The target is a 4'-phosphopantetheinyl transferase domain-containing protein from Bacteroidota, or possibly one domain of it: MKQPVGKTKMPIPENIIIKDGIVGIFKMAESLEELEKRYIGLFHEVPPVDDFQHDRRKKEWLSVRLLIAELIGTDFSISYSGDGSPQLNHPDYHFISISHSAMYAAVYLHKNKKVGLDIESLNRKFSMIEKKYLSENELEQVNEHPVLRAVFWGAKEAVFKWAGREGVDFRKQIRIENVELDKSNNICAVFNHQSEQTINLQYRIFDGHVLVFTL

The starting design is a 70-residue minibinder: MWDIEIEKKNGRLIFIADPADEPERTIREAIERLGRDPDVEVTRRPDGRVQMEGDDDEVDAVLEAVEALM

In silico complex, binder last:
Amino acid sequence: MKQPVGKTKMPIPENIIIKDGIVGIFKMAESLEELEKRYIGLFHEVPPVDDFQHDRRKKEWLSVRLLIAELIGTDFSISYSGDGSPQLNHPDYHFISISHSAMYAAVYLHKNKKVGLDIESLNRKFSMIEKKYLSENELEQVNEHPVLRAVFWGAKEAVFKWAGREGVDFRKQIRIENVELDKSNNICAVFNHQSEQTINLQYRIFDGHVLVFTL
Amino acid sequence: MWDIEIEKKNGRLIFIADPADEPERTIREAIERLGRDPDVEVTRRPDGRVQMEGDDDEVDAVLEAVEALM
Repeated sequence: MKQPVGKTKMPIPENIIIKDGIVGIFKMAESLEELEKRYIGLFHEVPPVDDFQHDRRKKEWLSVRLLIAELIGTDFSISYSGDGSPQLNHPDYHFISISHSAMYAAVYLHKNKKVGLDIESLNRKFSMIEKKYLSENELEQVNEHPVLRAVFWGAKEAVFKWAGREGVDFRKQIRIENVELDKSNNICAVFNHQSEQTINLQYRIFDGHVLVFTL
Repeated sequence: MWDIEIEKKNGRLIFIADPADEPERTIREAIERLGRDPDVEVTRRPDGRVQMEGDDDEVDAVLEAVEALM
């Protein structure tokens, strides 16, 4: 983090260290062939990606594993529960959340609690769906501001992943309290499922993207 | 103006539209106009509603193209 400006030019933004947790970001700039070679060099096995129909899915799969290996080494595995959420098997890190955009993969690893994260492009327009995921008050706050739009969606996504529940109504069950971009990177959200739970989050803005993660 | 719902399932965005005004035809036309093959699945639900499922940015790209057709 303390690199001089001329030395902070990295292909991946710096990791975010949280008590007992690590958030990492991987820029997917390499070709599928290059990613495969890196995987084989680190894991000493052929990556099981041939069944994916699209190269993007192969790159995402590889990039996530390469990123985790950079953060905690290669002694891990990922399984998926019936609802498709990832589960991390590692001696020290027991919880994981994964997100990707066209250009980035991101992971949040935590030793002892559930976590959620989301990464969003600032170019995403949320065509036709904005009024279904934002309340009227939230629409007024966002006021078509692209950063706020991405922050609000990213926060609701991160809460959804943290909760681990399917079928969540983003508009009605997840409320984002006021976000003031020039004052704080903190977000307070309320998740209402049978009872209310308050969840604190933070966000980061970089390279035309917003990363949002639970604390 | 479509009557729509959204959900998240298995980390994917699910866009659901009432079959009135034939949203499936418009969605498939939008997909053709993208000039690429988006990683989305378009199906018909048991209740007759049209469903499009995929990663957030793939669904969003299709919906942007849908909006341009309207």

The target site includes a basic patch (His54, Arg56, Arg57), a stretch mixing basic and nonpolar side chains (Arg124 to Tyr133), and an aromatic cluster (Trp153, Phe160, Phe170) beside Glu157. All structures and outcomes here come from computation, with nothing measured at the bench. Each variant is built on and compared with the best design so far, called the reference.

## Variant 1: M70L

The binder's last residue, Met70, grazes target Met128. Leucine brings a predicted gain and is kept. Its own contact is just as marginal and does not explain the result, though binder Lys8 now meets target Trp153.

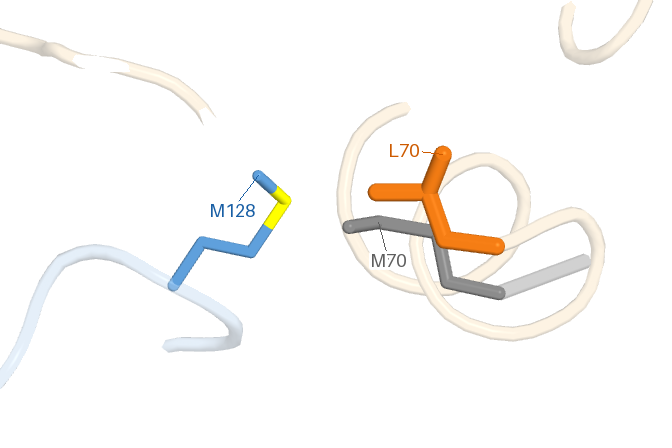
M70L beside target Met128, with the old side chain gray, the new one orange and target residues blue. Each close-up shows one of several predicted models, with close polar atoms joined by dashes; only those that persist from model to model count as bonds in the text.

## Variant 2: I6D

Ile6, on the binder's first strand, rests against target Ile129 and Lys132. Aspartate causes a large predicted loss, leaving no reliable binding pose. The likely cost is putting a charge where nonpolar packing is needed.

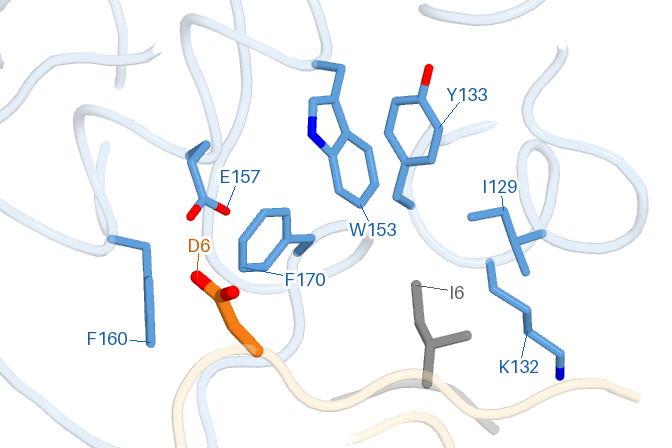
I6D overlaid on the reference pose, near target Ile129, Lys132 and Tyr133.

## Variant 3: D37R + D56E

Binder loop residue Asp37 brushes target His54. Asp56, on the binder's second helix, forms a salt bridge with target Arg124 and a hydrogen bond with Trp153, close to Glu120 and Glu157. The pair comes out far behind in the prediction. No dependable complex emerges, and either mutation could be responsible.

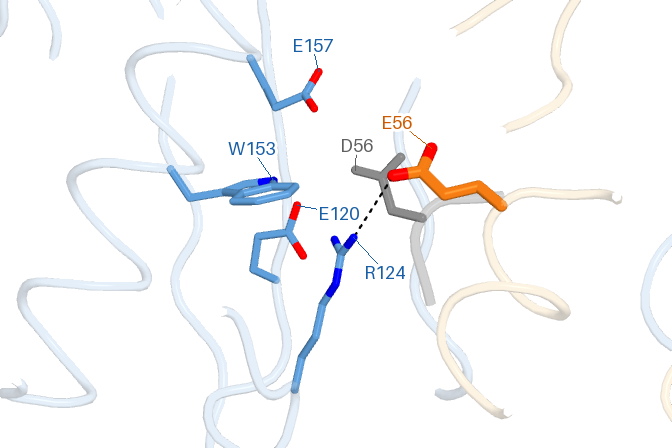
D56E among target Glu120, Arg124, Trp153 and Glu157.

## Variant 4: I4Q + K9V

On the binder's first strand, Ile4 meets target Lys132 through packing and a backbone hydrogen bond, while Lys9 skims target Phe160. The predicted loss is large, and the binder cannot be placed with confidence. Losing isoleucine's packing may contribute, but the two effects cannot be separated.

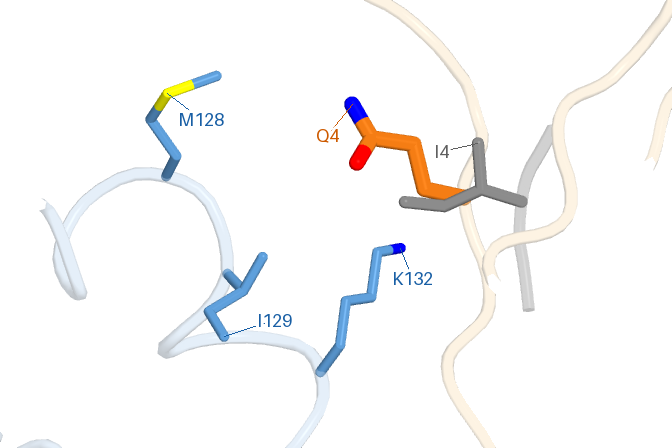
I4Q near target Met128, Ile129 and Lys132.

## Variant 5: K9S

Binder Lys9, in faint contact with target Phe160, now changes alone. Serine falls behind in the prediction. It just reaches target Asp83 and Glu166, while binder Lys8 and Phe15 lose their packing against target Trp153 and Ile129, respectively. The cost may be indirect.

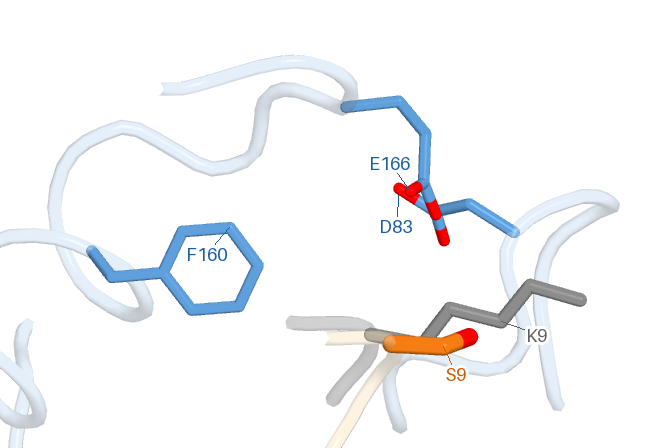
K9S with target Asp83, Phe160 and Glu166.

## Variant 6: V66W

Val66, on the binder's second helix, sits against target Met128. Tryptophan gives a large predicted loss and no trustworthy pose. Its double ring probably needs more room than this contact allows.

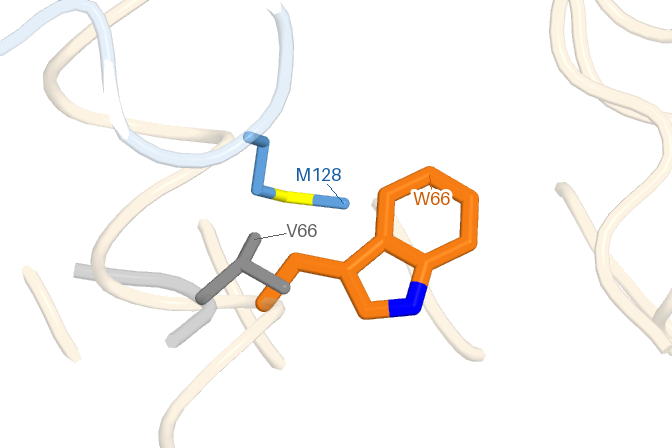
V66W beside target Met128.

## Variant 7: K8W

Lys8, on the binder's first strand, lies along target Trp153, Phe160 and Phe170 and forms a salt bridge with Glu157. The prediction is essentially unchanged, so lysine stays. Tryptophan keeps the aromatic contacts and adds target Tyr133, which may offset the lost salt bridge.

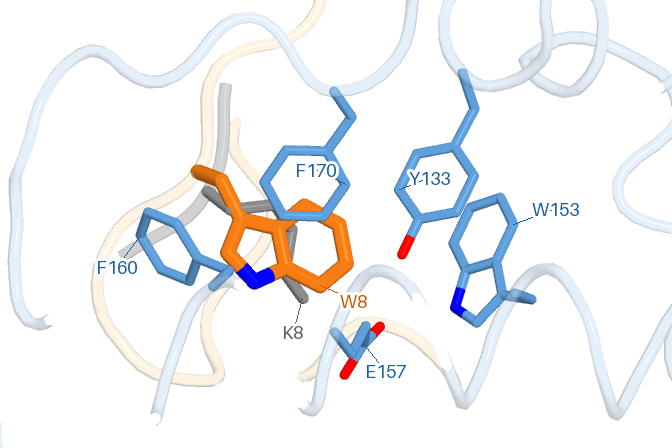
K8W among target Tyr133, Trp153, Glu157, Phe160 and Phe170.

## Variant 8: D60N

Asp60, on the binder's second helix, pairs with target Arg124 and hydrogen-bonds to the backbone of Lys125 and Phe126. Asparagine comes out about level and is not adopted. It has only glancing contacts with target Arg124, Phe126 and Ile129, suggesting that aspartate's polar bonds bring little net benefit.

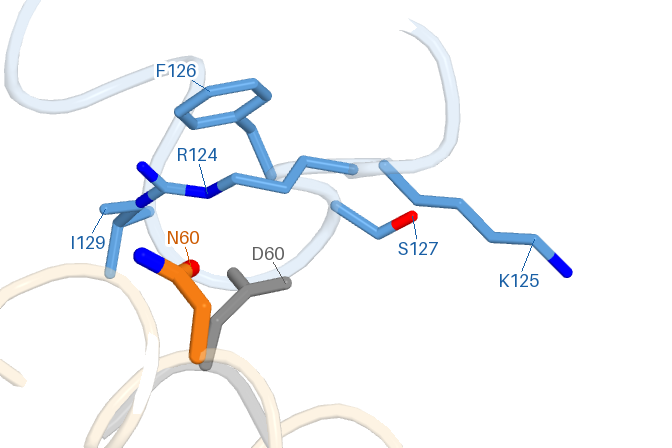
D60N near target Arg124, Lys125, Phe126 and Ile129.

## Variant 9: D37V

Binder Asp37 only just reaches target His54. Valine produces a predicted loss. Its similarly faint contact offers no clear explanation, although binder Asn10 and Phe15 lose packing against target Gly84 and Ile129, respectively.

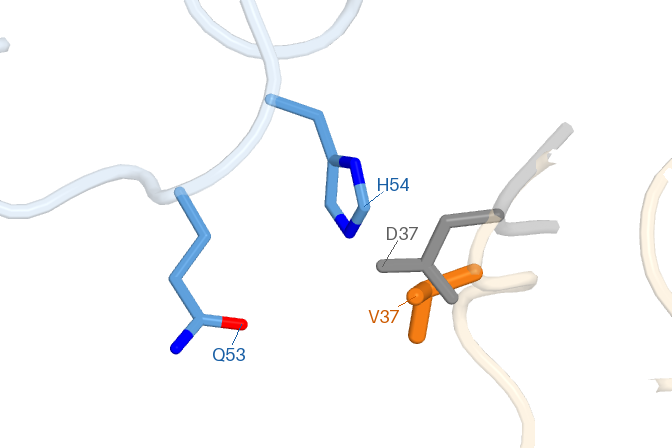
D37V beside target Gln53 and His54.

## Variant 10: D60L

This mutation removes the carboxylate through which binder Asp60 engages target Arg124 and the adjoining backbone. It comes out ahead in the prediction and becomes the reference. Leucine nestles against target Arg124, Phe126 and Ile129. Since asparagine makes no real difference, the benefit probably comes from nonpolar packing rather than charge removal.

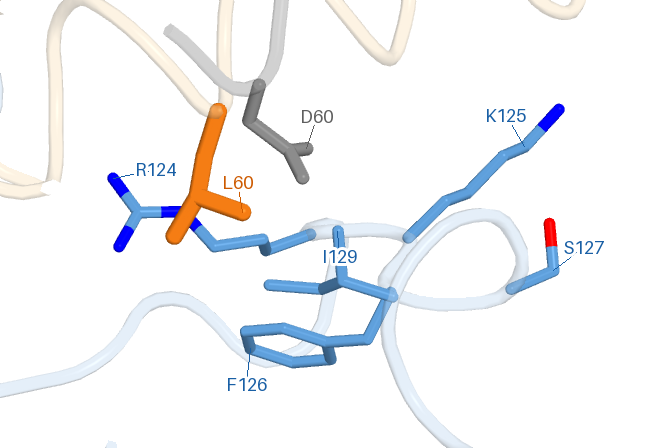
D60L near target Arg124, Lys125, Phe126 and Ile129.

## Variant 11: E64Y

Glu64, on the binder's second helix, leans on target Arg124 and Lys125 and hydrogen-bonds to the latter's backbone. A large predicted loss follows. Tyrosine retains these contacts, so they do not explain it; the basic surroundings may prefer an acid to a bulky neutral ring.

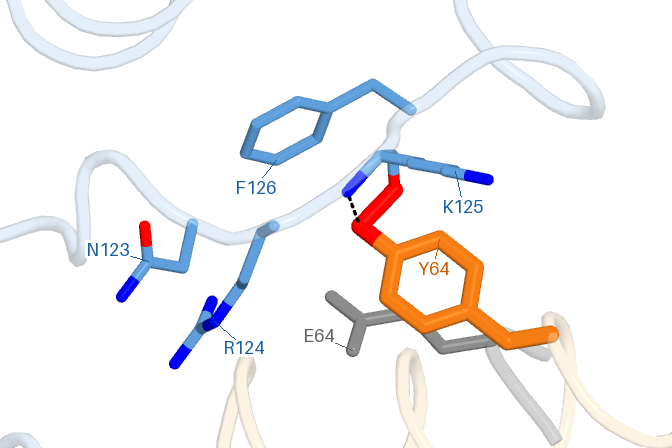
E64Y alongside target Asn123 to Phe126.

## Variant 12: E67Q

Further along that helix, binder Glu67 hydrogen-bonds to target Ser127 and touches Met128. The prediction hardly moves, and glutamate stays. Glutamine keeps the packing without the hydrogen bond, so both that bond and the charge appear dispensable.

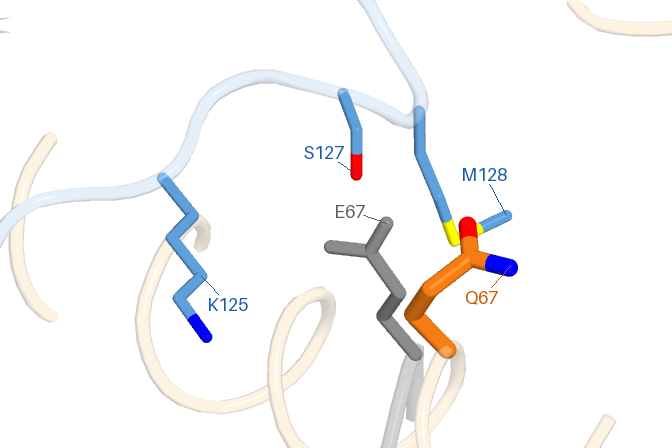
E67Q with target Lys125, Ser127 and Met128.

## Variant 13: K8V + E67K

Binder Lys8 engages target Glu157, Phe160 and Phe170, while binder Glu67 meets target Ser127 and Met128. This variant drops far behind in the prediction, with no credible pose. Valine may be too short to reach the aromatic cluster, or the new lysine may be repelled by the target's basic stretch.

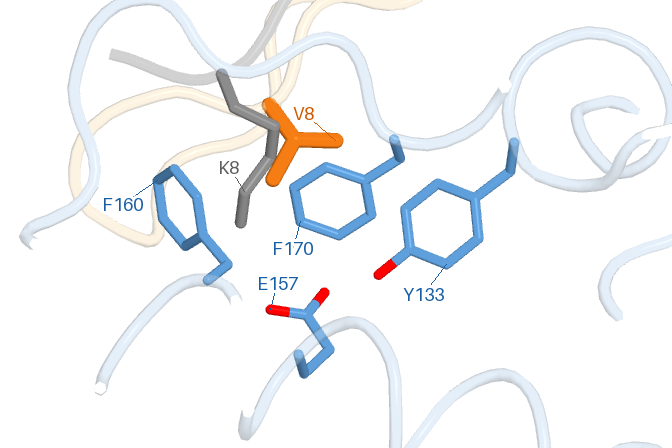
K8V overlaid on the reference pose, near target Tyr133, Glu157, Phe160 and Phe170.

## Variant 14: I6E + L63Y

Binder Ile6 contacts target Ile129 and Lys132, and Leu63 on the binder's second helix contacts target Met128. The result is a large predicted loss and an uncertain placement. An acid at position 6 echoes I6D, though tyrosine's bulk could also contribute.

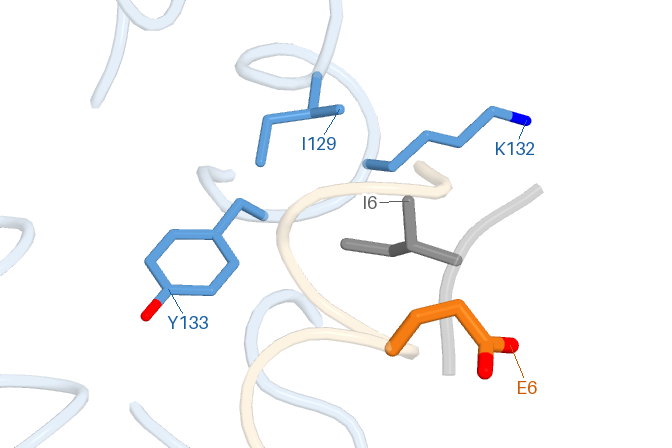
I6E overlaid on the reference pose, near target Ile129, Lys132 and Tyr133.

## Variant 15: E64K + E67Y

Binder Glu64 faces target Arg124 and Lys125, and binder Glu67 faces target Ser127 and Met128. Replacing both leaves the variant far behind in the prediction, without a reliable complex. Repulsion between the new lysine and its basic neighbours is plausible, but neither mutation is tested alone.

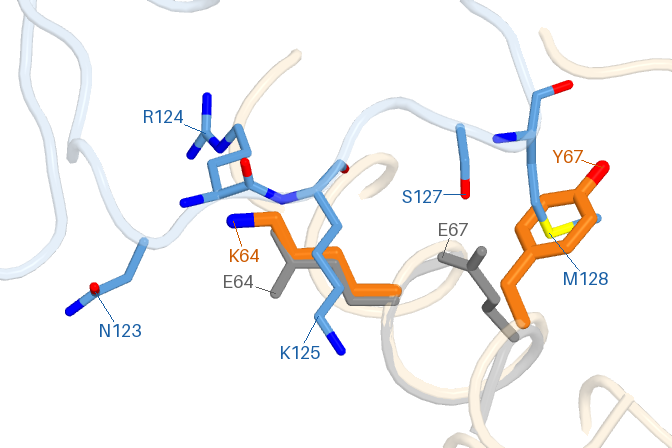
E64K + E67Y overlaid on the reference pose, near target Arg124, Lys125, Ser127 and Met128.

## Variant 16: E64D

Binder Glu64, lying against target Arg124 and Lys125, is shortened by one carbon. This yields a predicted gain and is carried forward. Aspartate preserves the packing and backbone hydrogen bond and adds a salt bridge to target Arg124, probably because the shorter chain places its charge better.

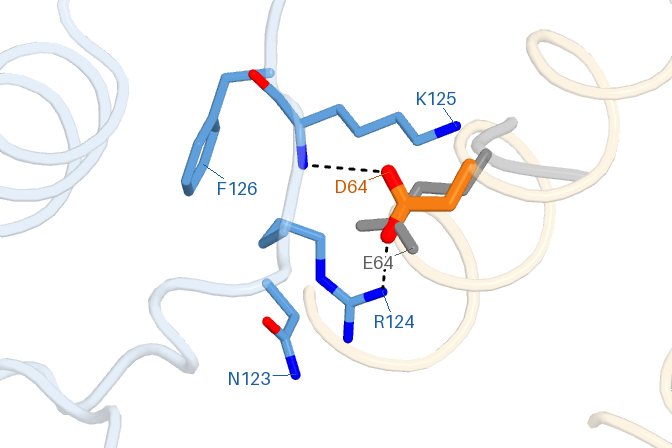
E64D alongside target Asn123 to Phe126.

## Variant 17: K8F + D39P

Binder Lys8 spans the target's aromatic cluster and Glu157, while binder loop residue Asp39 rests on target His54. Together the mutations give a predicted loss. The aromatic and histidine packing survives, but the Glu157 salt bridge disappears, as does binder Asp37's hydrogen bond to target His54. Tryptophan is tolerated at position 8 without that bridge, so proline may share the responsibility.

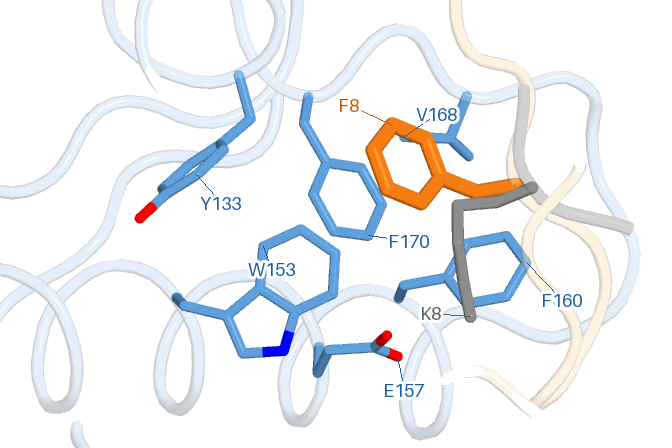
K8F among target Trp153, Glu157, Phe160 and Phe170.

## Variant 18: D56N + E58Q

On the binder's second helix, Asp56 sits near the like-charged target Glu157, and Glu58 forms a salt bridge with target Arg56. The pair comes out ahead in the prediction and is kept. Binder Asn56 now hydrogen-bonds to target Glu157. Binder Gln58 still touches target Arg56, which gains a salt bridge with binder Asp55 and loses those with binder positions 57 and 58. Relief of repulsion is a likely reason, though neither mutation can be credited separately.

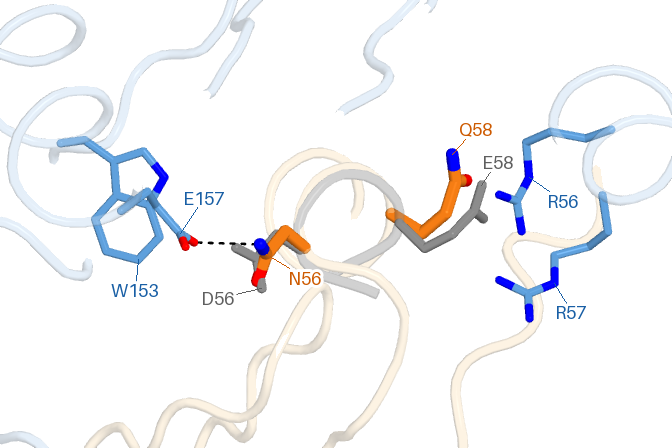
D56N + E58Q with target Arg56, Arg57, Trp153 and Glu157.

## The resulting design

The best design overall carries M70L + D60L + E64D + D56N + E58Q. It comes out far ahead of the start in the prediction, with a confidently modelled interface.

Its sequence is: MWDIEIEKKNGRLIFIADPADEPERTIREAIERLGRDPDVEVTRRPDGRVQMEGDNDQVLAVLDAVEALL

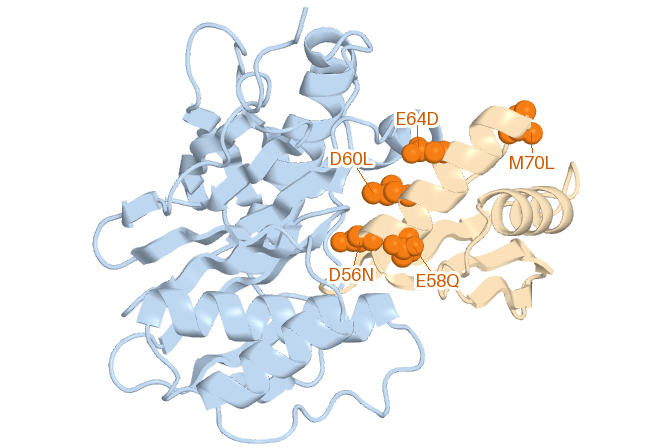
The whole final complex, with the target pale blue, the binder pale orange and the mutated side chains as orange spheres.

The predictions favor nonpolar packing around target Met128 and Ile129, supplied by binder Trp2, Ile4, Ile6, Phe15, Leu60, Leu63 and Val66. Leucine is preferred at binder position 60 even at the expense of a salt bridge, and at position 70 for unclear reasons. Position 8 appears to need a side chain that reaches the target's aromatic cluster, with lysine and tryptophan doing about equally well.

Around this core, the predictions favor a short acid at binder position 64, facing target Arg124 and Lys125, and neutral amides at 56 and 58, taken together, facing target Glu157 and Arg56. Binder position 67 accepts glutamate or glutamine. The binder changes to avoid are an acid at 6, bulky aromatics at 64 or 66, serine at 9 and valine at 37. Lysine at 64 or 67 is also suspect, though that evidence comes only from paired mutations.